User: The target is a Hint domain-containing protein from Bacteroidota.

Target sequence: MKKISIKDVIDFRRKSPKSKQSFALNLKLSKEKVKTEDGGNYWISTTSAVSESYKISDIQPIIDKKDILAEKHEETDYRLTKLMYKRNIEILDTCEKFDFNKWKPSKEIKFLRKHKNYSILTINGLDIQVTPNHIFSFKKDHIENIGAIWFIAKLDGLKKEELGMFADILYRYLHLYYSEKYTISPQYCIAVDLVNGFDINYLQFKKGKIEKILDSTINEIRKLIQ

Starting binder sequence: KSKKSKKKLTKEEKKARKERAKKQMREVMKAEAEEDDDDDDDDEEQRKEQAEDDLSDLEQFVEREVEKEVEEEEEERRRRRRR

The two are predicted to dock like this:
């Protein structure tokens, strides 16, 4: 079966019953959607600017990207393209106000290289793509700790339970691939909703009144495949 | 035939309009990617996977905006006929 993303899980939950059945059938048959070679980069330029600003603790990448998008917005007469640039600029306006240091456990963190082989987590026979923007280690009381952060832009933003799925799977991902060498830091398994400007970490997810919908949704998909 | 806008679109015509808009938007995004992507400080494979993941949002955005356009055109025709 084809791997899916957490965004696919969210899209599935938002679908009508008929569309849910079509999603499951396409997944069972391993059908690929019609894919362009480079189409679909609706958010990636914006998300990458935020990711870089976090990494270097400097909003300049966000400012630079806003300027580029503003120029492109003025250069096109096509309504859909203008609206796309405007929405990305609005997201960057929100992100410019972030306190990125609240998502860093110390000033001396080490950003780890991501391994191609560490990108899949399997739940109930479904392979889920897990690609946080950064994975980082830090020492606390002479113990090597690890965390991860994921910046998410999704059409219409995310509900707290949807954002919670990202924090949940980040923790499980780090446990799967890194727990032999590192202590997983639940407060630094962080998901950020760029559209609404909210964030959640795994500690808040576990202790909060946040509905846990990842496994139940995966189970629903599995039932429709059978 | 200048009067095609007076008729309510069939499902097939609406679908075709949505697919043309999606194709146009994908070409815009392809051209933007070819110009320059200053975001290549991470694994290229991760960037490709994220771009595929964002395709669903692009398509949903286009479908909504085309649906809005069709509905506004149909409502405007109804208002003109009643006047």
């Amino acid at each position: 079966m084809k791997k899916i993303s957490i965004k696919d899980v969210i899209d599935f939950r938002r679908k009508s019953p008929k569309s849910k059945q079509s999603f499951a059938l396409n997944l069972k048959l391993s059908k690929e959607k019609v894919k362009t070679e480079d189409g679909g980069n609706y958010w990636i330029s914006t998300t990458s600017a935020v990711s870089e600003s976090y990494k270097i603790s400097d909003i300049q990448p966000i400012i630079d990207k806003k300027d580029i998008l503003a120029e492109k917005h003025e250069e096109t007469d096509y309504r859909l393209t203008k609206l796309m640039y405007k929405r990305n600029i609005e997201i960057l306006d929100t992100c410019e106000k972030f306190d990125f240091n609240k998502w860093k456990p110390s000033k001396e963190i080490k950003f780890l290289r991501k391994h191609k082989n560490y990108s899949i987590l399997t739940i109930n026979g479904l392979d889920i793509q897990v690609t946080p923007n950064h994975i980082f280690s830090f020492k606390k009381d002479h113990i090597e700790n690890i965390g991860a952060i994921w910046f998410i832009a999704k059409l219409d933003g995310l509900k707290k339970e949807e954002l919670g799925m990202f924090a949940d799977i980040l923790y499980r991902y780090l446990h799967l691939y890194y727990s032999e060498k590192y202590t997983i830091s639940p407060q630094y398994c962080i998901a950020v909703d760029l559209v609404n400007g909210f964030d959640i970490n795994y500690l808040q997810f576990k202790k909060g009144k946040i509905e846990k919908i990842l496994d139940s949704t995966i189970n629903e998909i599995r039932k429709l495949i059978q | 035939k200048s009067k095609k806008s007076k008729k309510k679109l069939t499902k097939e015509e609406k679908k075709a309009r949505k697919e043309r808009a999606k194709k146009q938007m994908r070409e815009v995004m392809k051209a933007e990617a070819e110009e320059d992507d200053d975001d290549d400080d991470d694994d290229e494979e991760q960037r490709k996977e994220q771009a595929e993941d964002d395709l669903s949002d692009l398509e949903q955005f286009v479908e909504r905006e085309v649906e809005k356009e069709v509905e506004e055109e149909e409502e405007e025709r109804r208002r003109r006929r009643r006047r």

All structures and outcomes here are computed predictions, not laboratory measurements.

The first round changes the binder's alanine 51 to glutamine and aspartate 57 to leucine. My claim is that this makes a better binder. Agree or disagree?

Expert: Disagree; it is predicted to bind far worse, so the starting sequence remains the working design. Binder Asp57 forms a salt bridge with target Lys154 and hydrogen bonds to Trp43 and the Leu155 backbone, which a leucine side chain cannot do. Binder Ala51 grazes target Gly39, Gly40, Asn41 and Ile44, where glutamine may lack room. The variant cannot be placed reliably on the target, and either mutation could be responsible.

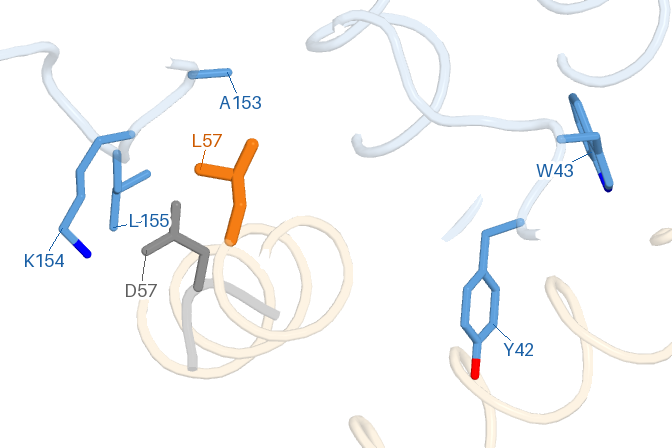
Aspartate 57 to leucine, with the old side chain gray, the new one orange and target residues, including Trp43, Lys154 and Leu155, blue. Dashes in these pictures mark polar contacts in a single prediction; only those that persist from model to model count as bonds in the text.

User: Where does a variant with glutamine 60 to glutamate and phenylalanine 61 to tyrosine land relative to the working design?

Expert: On par in the predictions, so neither is kept. Binder position 60 trades its hydrogen bond to target Asp11 for contact with Leu155, near the like-charged Asp156. Binder Phe61 lies against a largely hydrophobic patch of target Tyr42, Leu80, Leu83, Arg87 and Leu155. Tyrosine retains the Tyr42 contact and hydrogen bonds to the Leu80 backbone, perhaps offsetting its reduced packing.

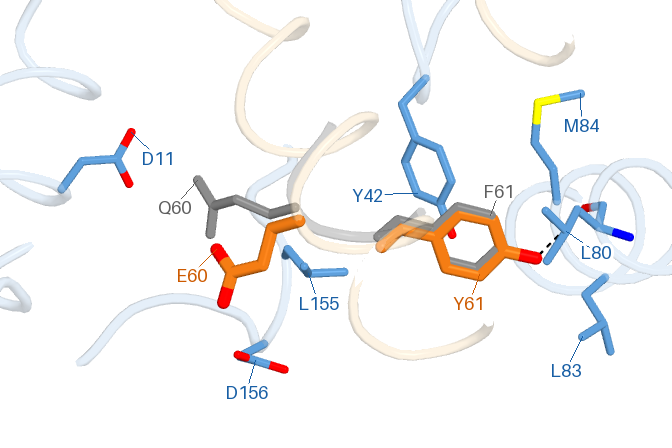
Glutamine 60 to glutamate and phenylalanine 61 to tyrosine, with target Asp11, Tyr42, Leu80, Leu155 and Asp156.

User: Is changing methionine 25 to threonine, lysine 30 to glycine and glutamate 69 to phenylalanine likely to harm binding?

Expert: Yes, the predicted harm is large, and the mutations are dropped. Binder Met25 nestles among target Tyr78, Leu80, Thr81 and Met84, while binder Lys30 and Glu69 form salt bridges with target Glu37 and Arg79, respectively. Threonine has less reach, the other replacements remove the charges, and glycine may loosen the helix. No dependable bound structure emerges, and the effects cannot be separated.

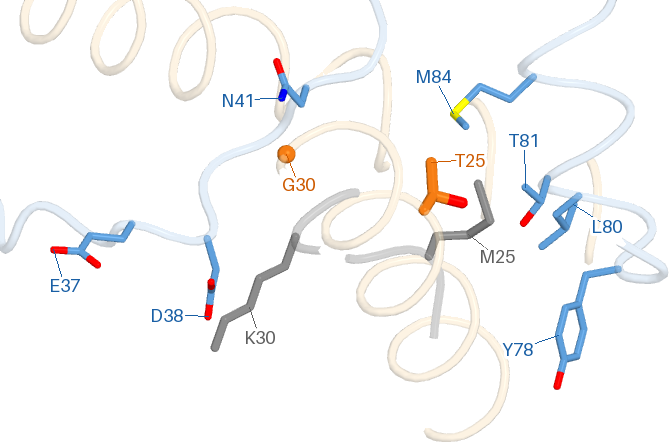
Methionine 25 to threonine and lysine 30 to glycine, with target Glu37, Tyr78, Leu80, Thr81 and Met84.

User: Would you estimate that glutamate 52 to lysine with phenylalanine 61 to tyrosine strengthens, weakens or preserves binding?

Expert: Weakens, by this prediction, so the working design stands. The binder shifts on the target, and its Tyr61 meets target Leu83, Met84 and Leu155, leaving Tyr42, Leu80 and Arg87. Binder Met25 also loses target Tyr78. Binder Glu52 only brushes target Lys35, and its replacement has no steady partner, so the cause of the shift is unclear.

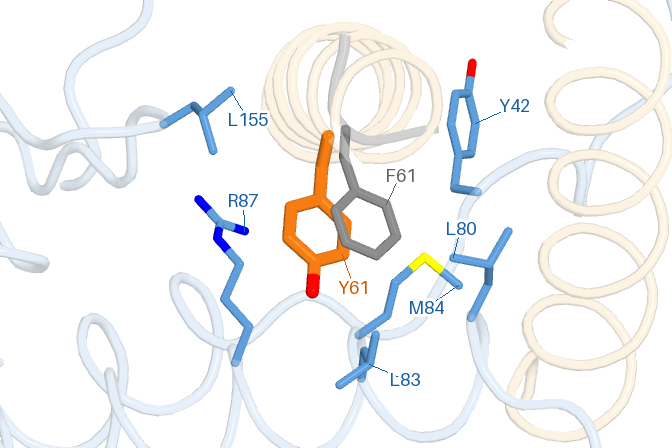
Phenylalanine 61 to tyrosine, with target Tyr42, Leu80, Leu83, Met84 and Leu155.

User: Gain, loss or no change from glutamine 24 to isoleucine and arginine 26 to lysine?

Expert: A predicted gain, and both enter the working design. Binder position 24 gives up a hydrogen bond to target Tyr78 but still rests against it, a reasonable setting for a nonpolar side chain. Position 26 only skims the target loop around Gly39, before and after. These contacts do not clearly explain the gain or show which mutation supplies it.

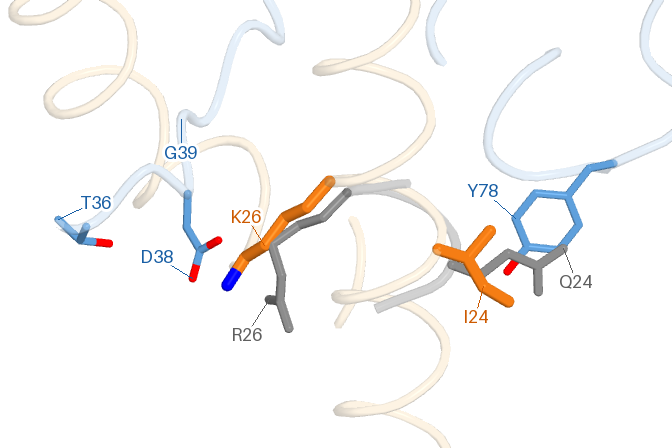
Glutamine 24 to isoleucine and arginine 26 to lysine, with target Thr36, Asp38, Gly39 and Tyr78.

User: Is leucine 58 to methionine tolerated without loss of affinity?

Expert: Yes, and predicted affinity even improves, so it is carried forward. Binder Leu58 contacts target Gly40 and Tyr42, whereas methionine keeps only Tyr42. Elsewhere, binder Val28 reaches target Thr81, and binder Met29 gains a backbone-to-backbone hydrogen bond with target Asn41. The flexible, unbranched side chain may let the first helix settle better, although binder Asp54 loses its salt bridge to target Lys7.

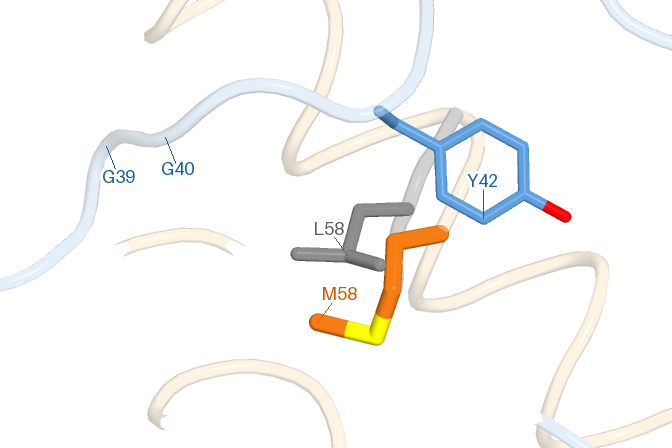
Leucine 58 to methionine, with target Gly39, Gly40 and Tyr42.

User: I claim that glutamate 32 to aspartate, glutamate 52 to lysine and phenylalanine 61 to methionine together beat the working design. Agree or disagree?

Expert: Agree, the variant is predicted to bind better and becomes the working design. The shorter binder Asp32 keeps the salt bridge to target Lys72 and the hydrogen bond to Tyr85. Binder Met61 covers phenylalanine's patch apart from target Arg87, and may adapt more easily to its shape. Binder position 52 goes from no steady contact to grazing target Lys3. No single mutation can take the credit.

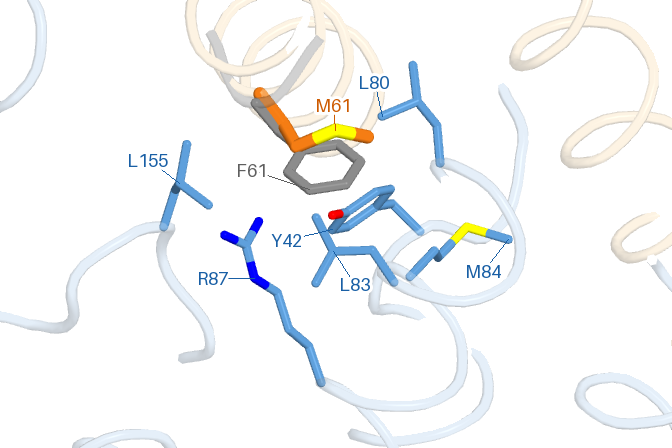
Phenylalanine 61 to methionine, with target Tyr42, Leu80, Leu83, Arg87 and Leu155.

User: Where does valine 28 to leucine land relative to the working design?

Expert: Below it in predicted binding, so valine stays. Binder Val28 sits against target Thr81, while leucine contacts Tyr78 instead. Despite some gains elsewhere, binder Met25 loses target Met84, and binder Glu35 loses its salt bridge to target Lys72. The extra bulk may unsettle the first helix's fit.

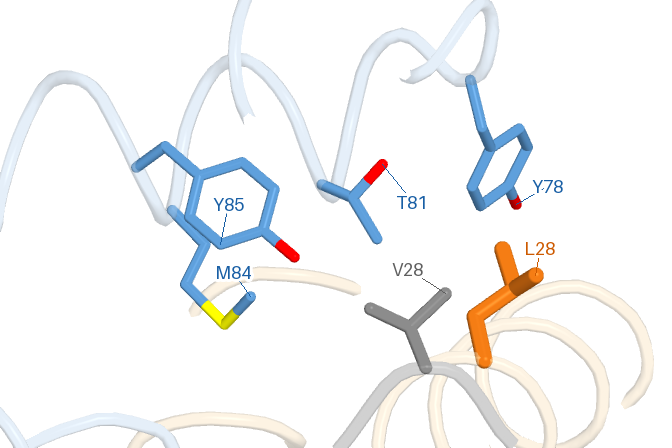
Valine 28 to leucine, with target Tyr78, Thr81, Met84 and Tyr85.

User: Is isoleucine 24 to arginine with aspartate 36 to glutamate likely to be harmful?

Expert: No, it is predicted to be neutral, and neither is adopted. Binder Arg24 still leans on target Tyr78, plausibly through its hydrocarbon stem. In the binder's loop, position 36 exchanges a hydrogen bond to target Asn41 for a salt bridge to target Lys65, possibly an even trade.

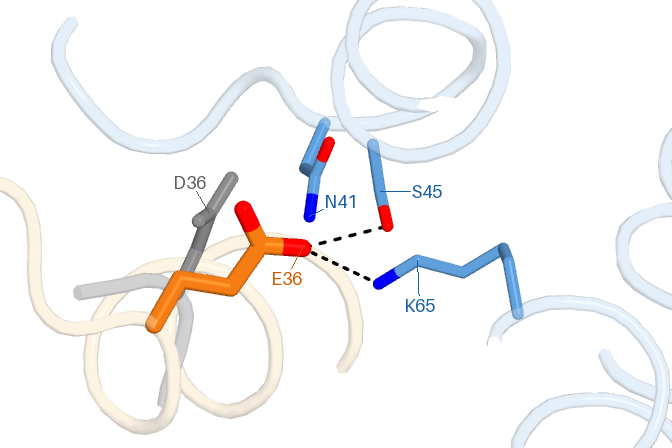
Aspartate 36 to glutamate, with target Asn41, Ser45 and Lys65.

User: What is your best estimate for glutamine 50 to phenylalanine: does it strengthen, weaken or preserve binding?

Expert: Weakens, by the computed estimate, so glutamine remains. Both side chains contact target Ile44. With phenylalanine, however, binder Asp54 loses its packing against that residue and its hydrogen bond to the Ile44 backbone, though it regains target Lys7. The bulky ring may disturb this polar anchor one helical turn away.

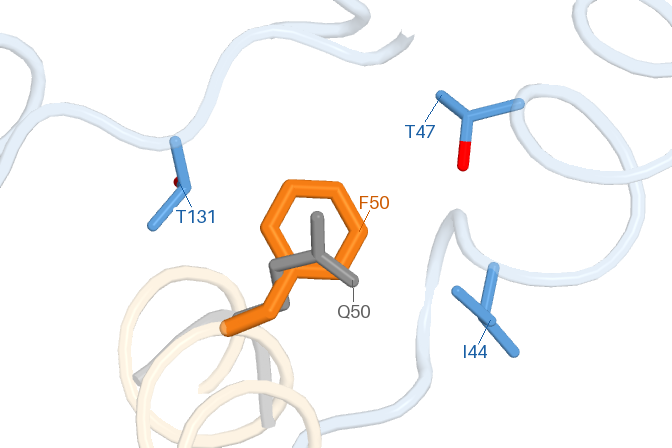
Glutamine 50 to phenylalanine, with target Ile44, Thr47 and Thr131.

User: Gain, loss or no change from aspartate 32 to isoleucine and aspartate 54 to asparagine?

Expert: A large predicted loss, so both aspartates stay. Binder Ile32 still touches target Tyr85 but cannot hydrogen bond to it or pair with Lys72. Binder Asp54 hydrogen bonds to the backbone of target Tyr42, Trp43 and Ile44, whereas asparagine bonds to the Gly40 backbone instead. A carboxylate suits a run of backbone NH groups, which may be why an amide does not reproduce those bonds. Either mutation could drive the loss.

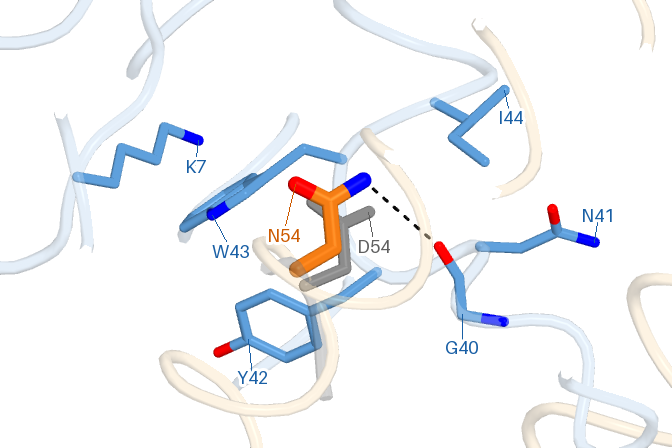
Aspartate 54 to asparagine, with target Gly40, Tyr42, Trp43 and Ile44.

User: Are aspartate 38 to serine, glutamate 45 to glycine and lysine 52 to valine tolerated together?

Expert: Yes, with predicted affinity about unchanged, and the working design stays as it is. Binder positions 38 and 52 have little or no target contact before or after. Binder Glu45's salt bridge to target Lys3 disappears, which suggests that it is dispensable, perhaps because binder Glu49 also pairs with that lysine.

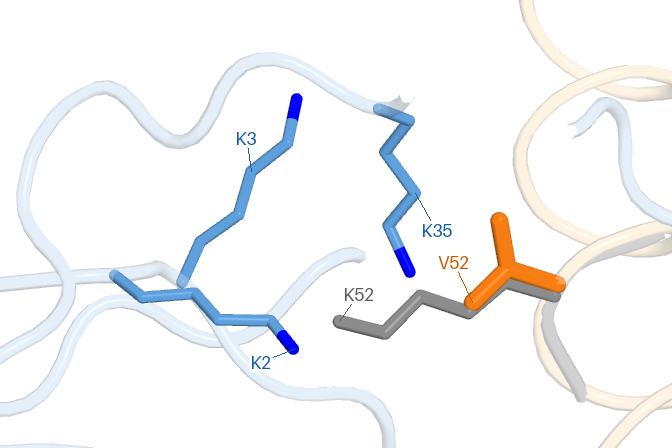
Lysine 52 to valine, with target Lys2, Lys3 and Lys35.

User: My claim is that alanine 33 to serine with glutamine 46 to asparagine improves on the working design. Agree or disagree?

Expert: Disagree; predicted binding is about equal, and neither is kept. Binder position 33 stays at the fringe of target Asn41. The shorter binder Asn46 still contacts target Thr131 but loses the hydrogen bond to its backbone. A salt bridge appears between binder Asp42 and target Arg113, with no net benefit.

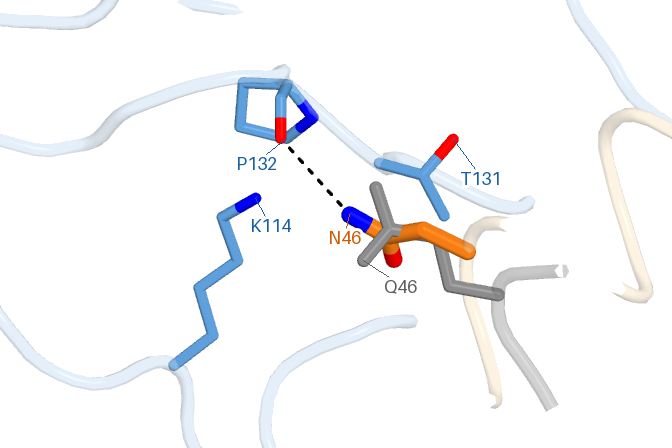
Glutamine 46 to asparagine, with target Lys114, Thr131 and Pro132.

User: Where does the combination of methionine 25 to leucine, methionine 29 to tyrosine and aspartate 42 to glutamine land?

Expert: Below the working design in the predictions, so it is set aside. Binder Leu25 keeps target Leu80 and Thr81 but loses Tyr78 and Met84, possibly for lack of reach. Binder Tyr29 picks up target Met84 but loses the backbone hydrogen bond with Asn41. Binder position 42 has no steady partner either way, so the methionine replacements are likelier causes, though neither is isolated.

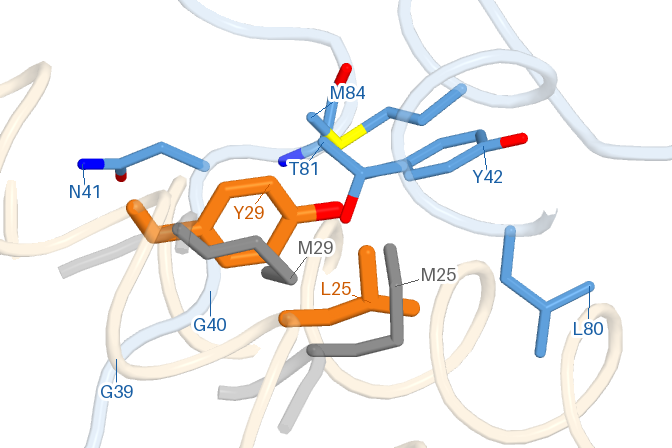
Methionine 25 to leucine and methionine 29 to tyrosine, with target Asn41, Tyr42, Leu80, Thr81 and Met84.

User: Is valine 62 to isoleucine with arginine 64 to tryptophan likely to hurt binding?

Expert: Yes, it is predicted to be very harmful, and both are discarded. Binder Arg64 lies along target Leu155 and forms a salt bridge with Asp156, while the uncharged tryptophan finds no lasting contact. Binder position 62 only grazes target Leu80 in either form. Losing arginine is therefore the more plausible cause, but the paired mutations leave that unproven.

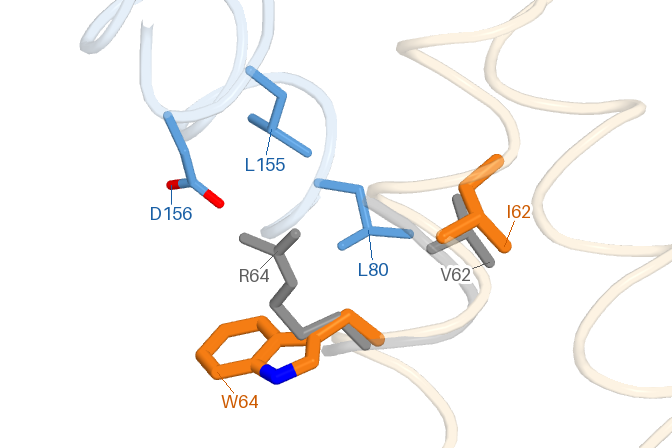
Valine 62 to isoleucine and arginine 64 to tryptophan, with target Leu80, Leu155 and Asp156.

User: Would you expect isoleucine 24 to arginine alone to strengthen, weaken or preserve binding?

Expert: Preserve it, by this prediction, so isoleucine stays. Either side chain rests against target Tyr78, suggesting that this contact does not require a wholly nonpolar residue.

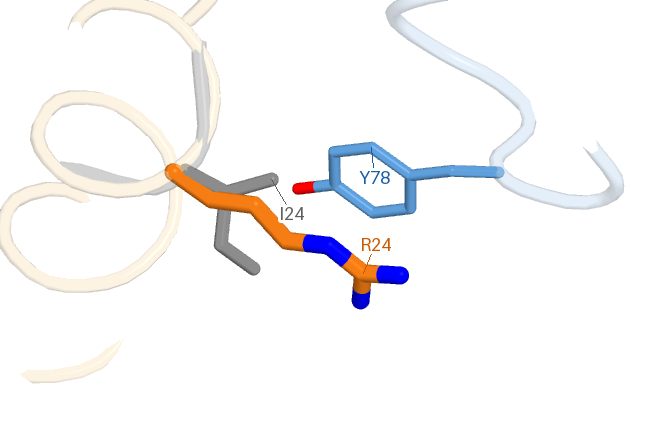
Isoleucine 24 to arginine, with target Tyr78.

User: Gain, loss or no change from glutamine 46 to asparagine alone?

Expert: No appreciable change is predicted, so glutamine stays. Asparagine again maintains contact with target Thr131 without the hydrogen bond to its backbone, suggesting that this bond adds little.

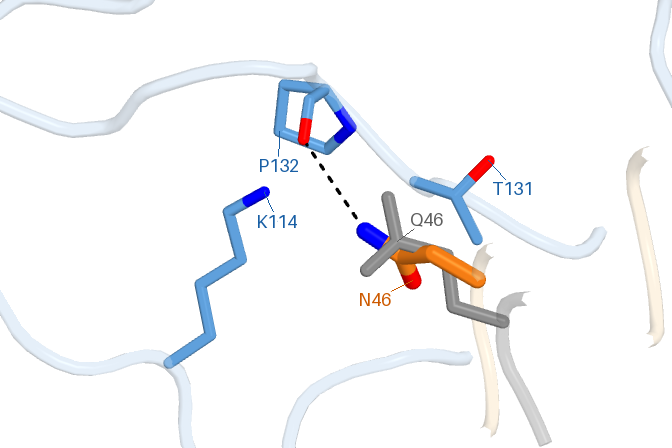
Glutamine 46 to asparagine, beside target Lys114, Thr131 and Pro132.

User: Which design is best overall?

Expert: The working design from round seven, predicted to bind far better than the start, with a confidently modelled interface. It carries glutamine 24 to isoleucine, arginine 26 to lysine, glutamate 32 to aspartate, glutamate 52 to lysine, leucine 58 to methionine and phenylalanine 61 to methionine.

Final binder sequence: KSKKSKKKLTKEEKKARKERAKKIMKEVMKADAEEDDDDDDDDEEQRKEQAKDDLSDMEQMVEREVEKEVEEEEEERRRRRRR

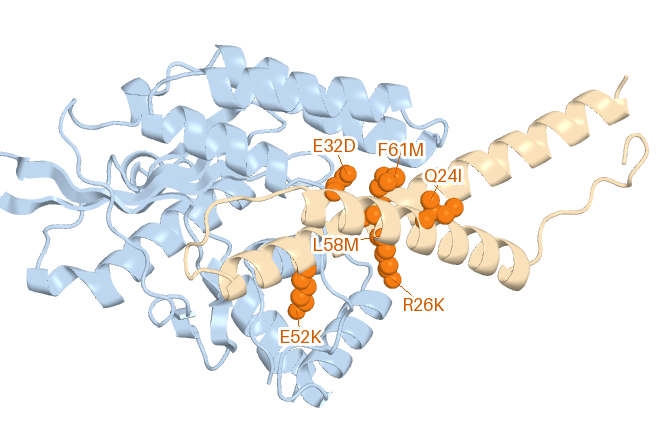
The final complex, with the target pale blue, the binder pale orange and side chains that differ from the start as orange spheres.

User: What does this target want from a binder?

Expert: The predictions favor flexible hydrophobic side chains against target Tyr42, Leu155 and the surface from Tyr78 to Met84. Binder methionines 25, 29, 58 and 61 supply them, alongside a compact Val28, though only the preferences at 28 and 58 rest on single mutations.

Around that core, the favored design places binder Asp54 against the backbone of target residues 42 to 44. It also pairs binder Asp32 with target Lys72, binder Asp57 with target Lys154, binder Arg64 with target Asp156 and binder Glu69 with target Arg79. Every large predicted loss removes at least one of these binder charges, always alongside other mutations.

Binder positions 24, 33, 36, 38, 45, 46 and 52 appear more forgiving. The predictions argue against leucine at 28, phenylalanine at 50, replacing the methionines at 25 and 29, and trading the charged anchors for neutral side chains.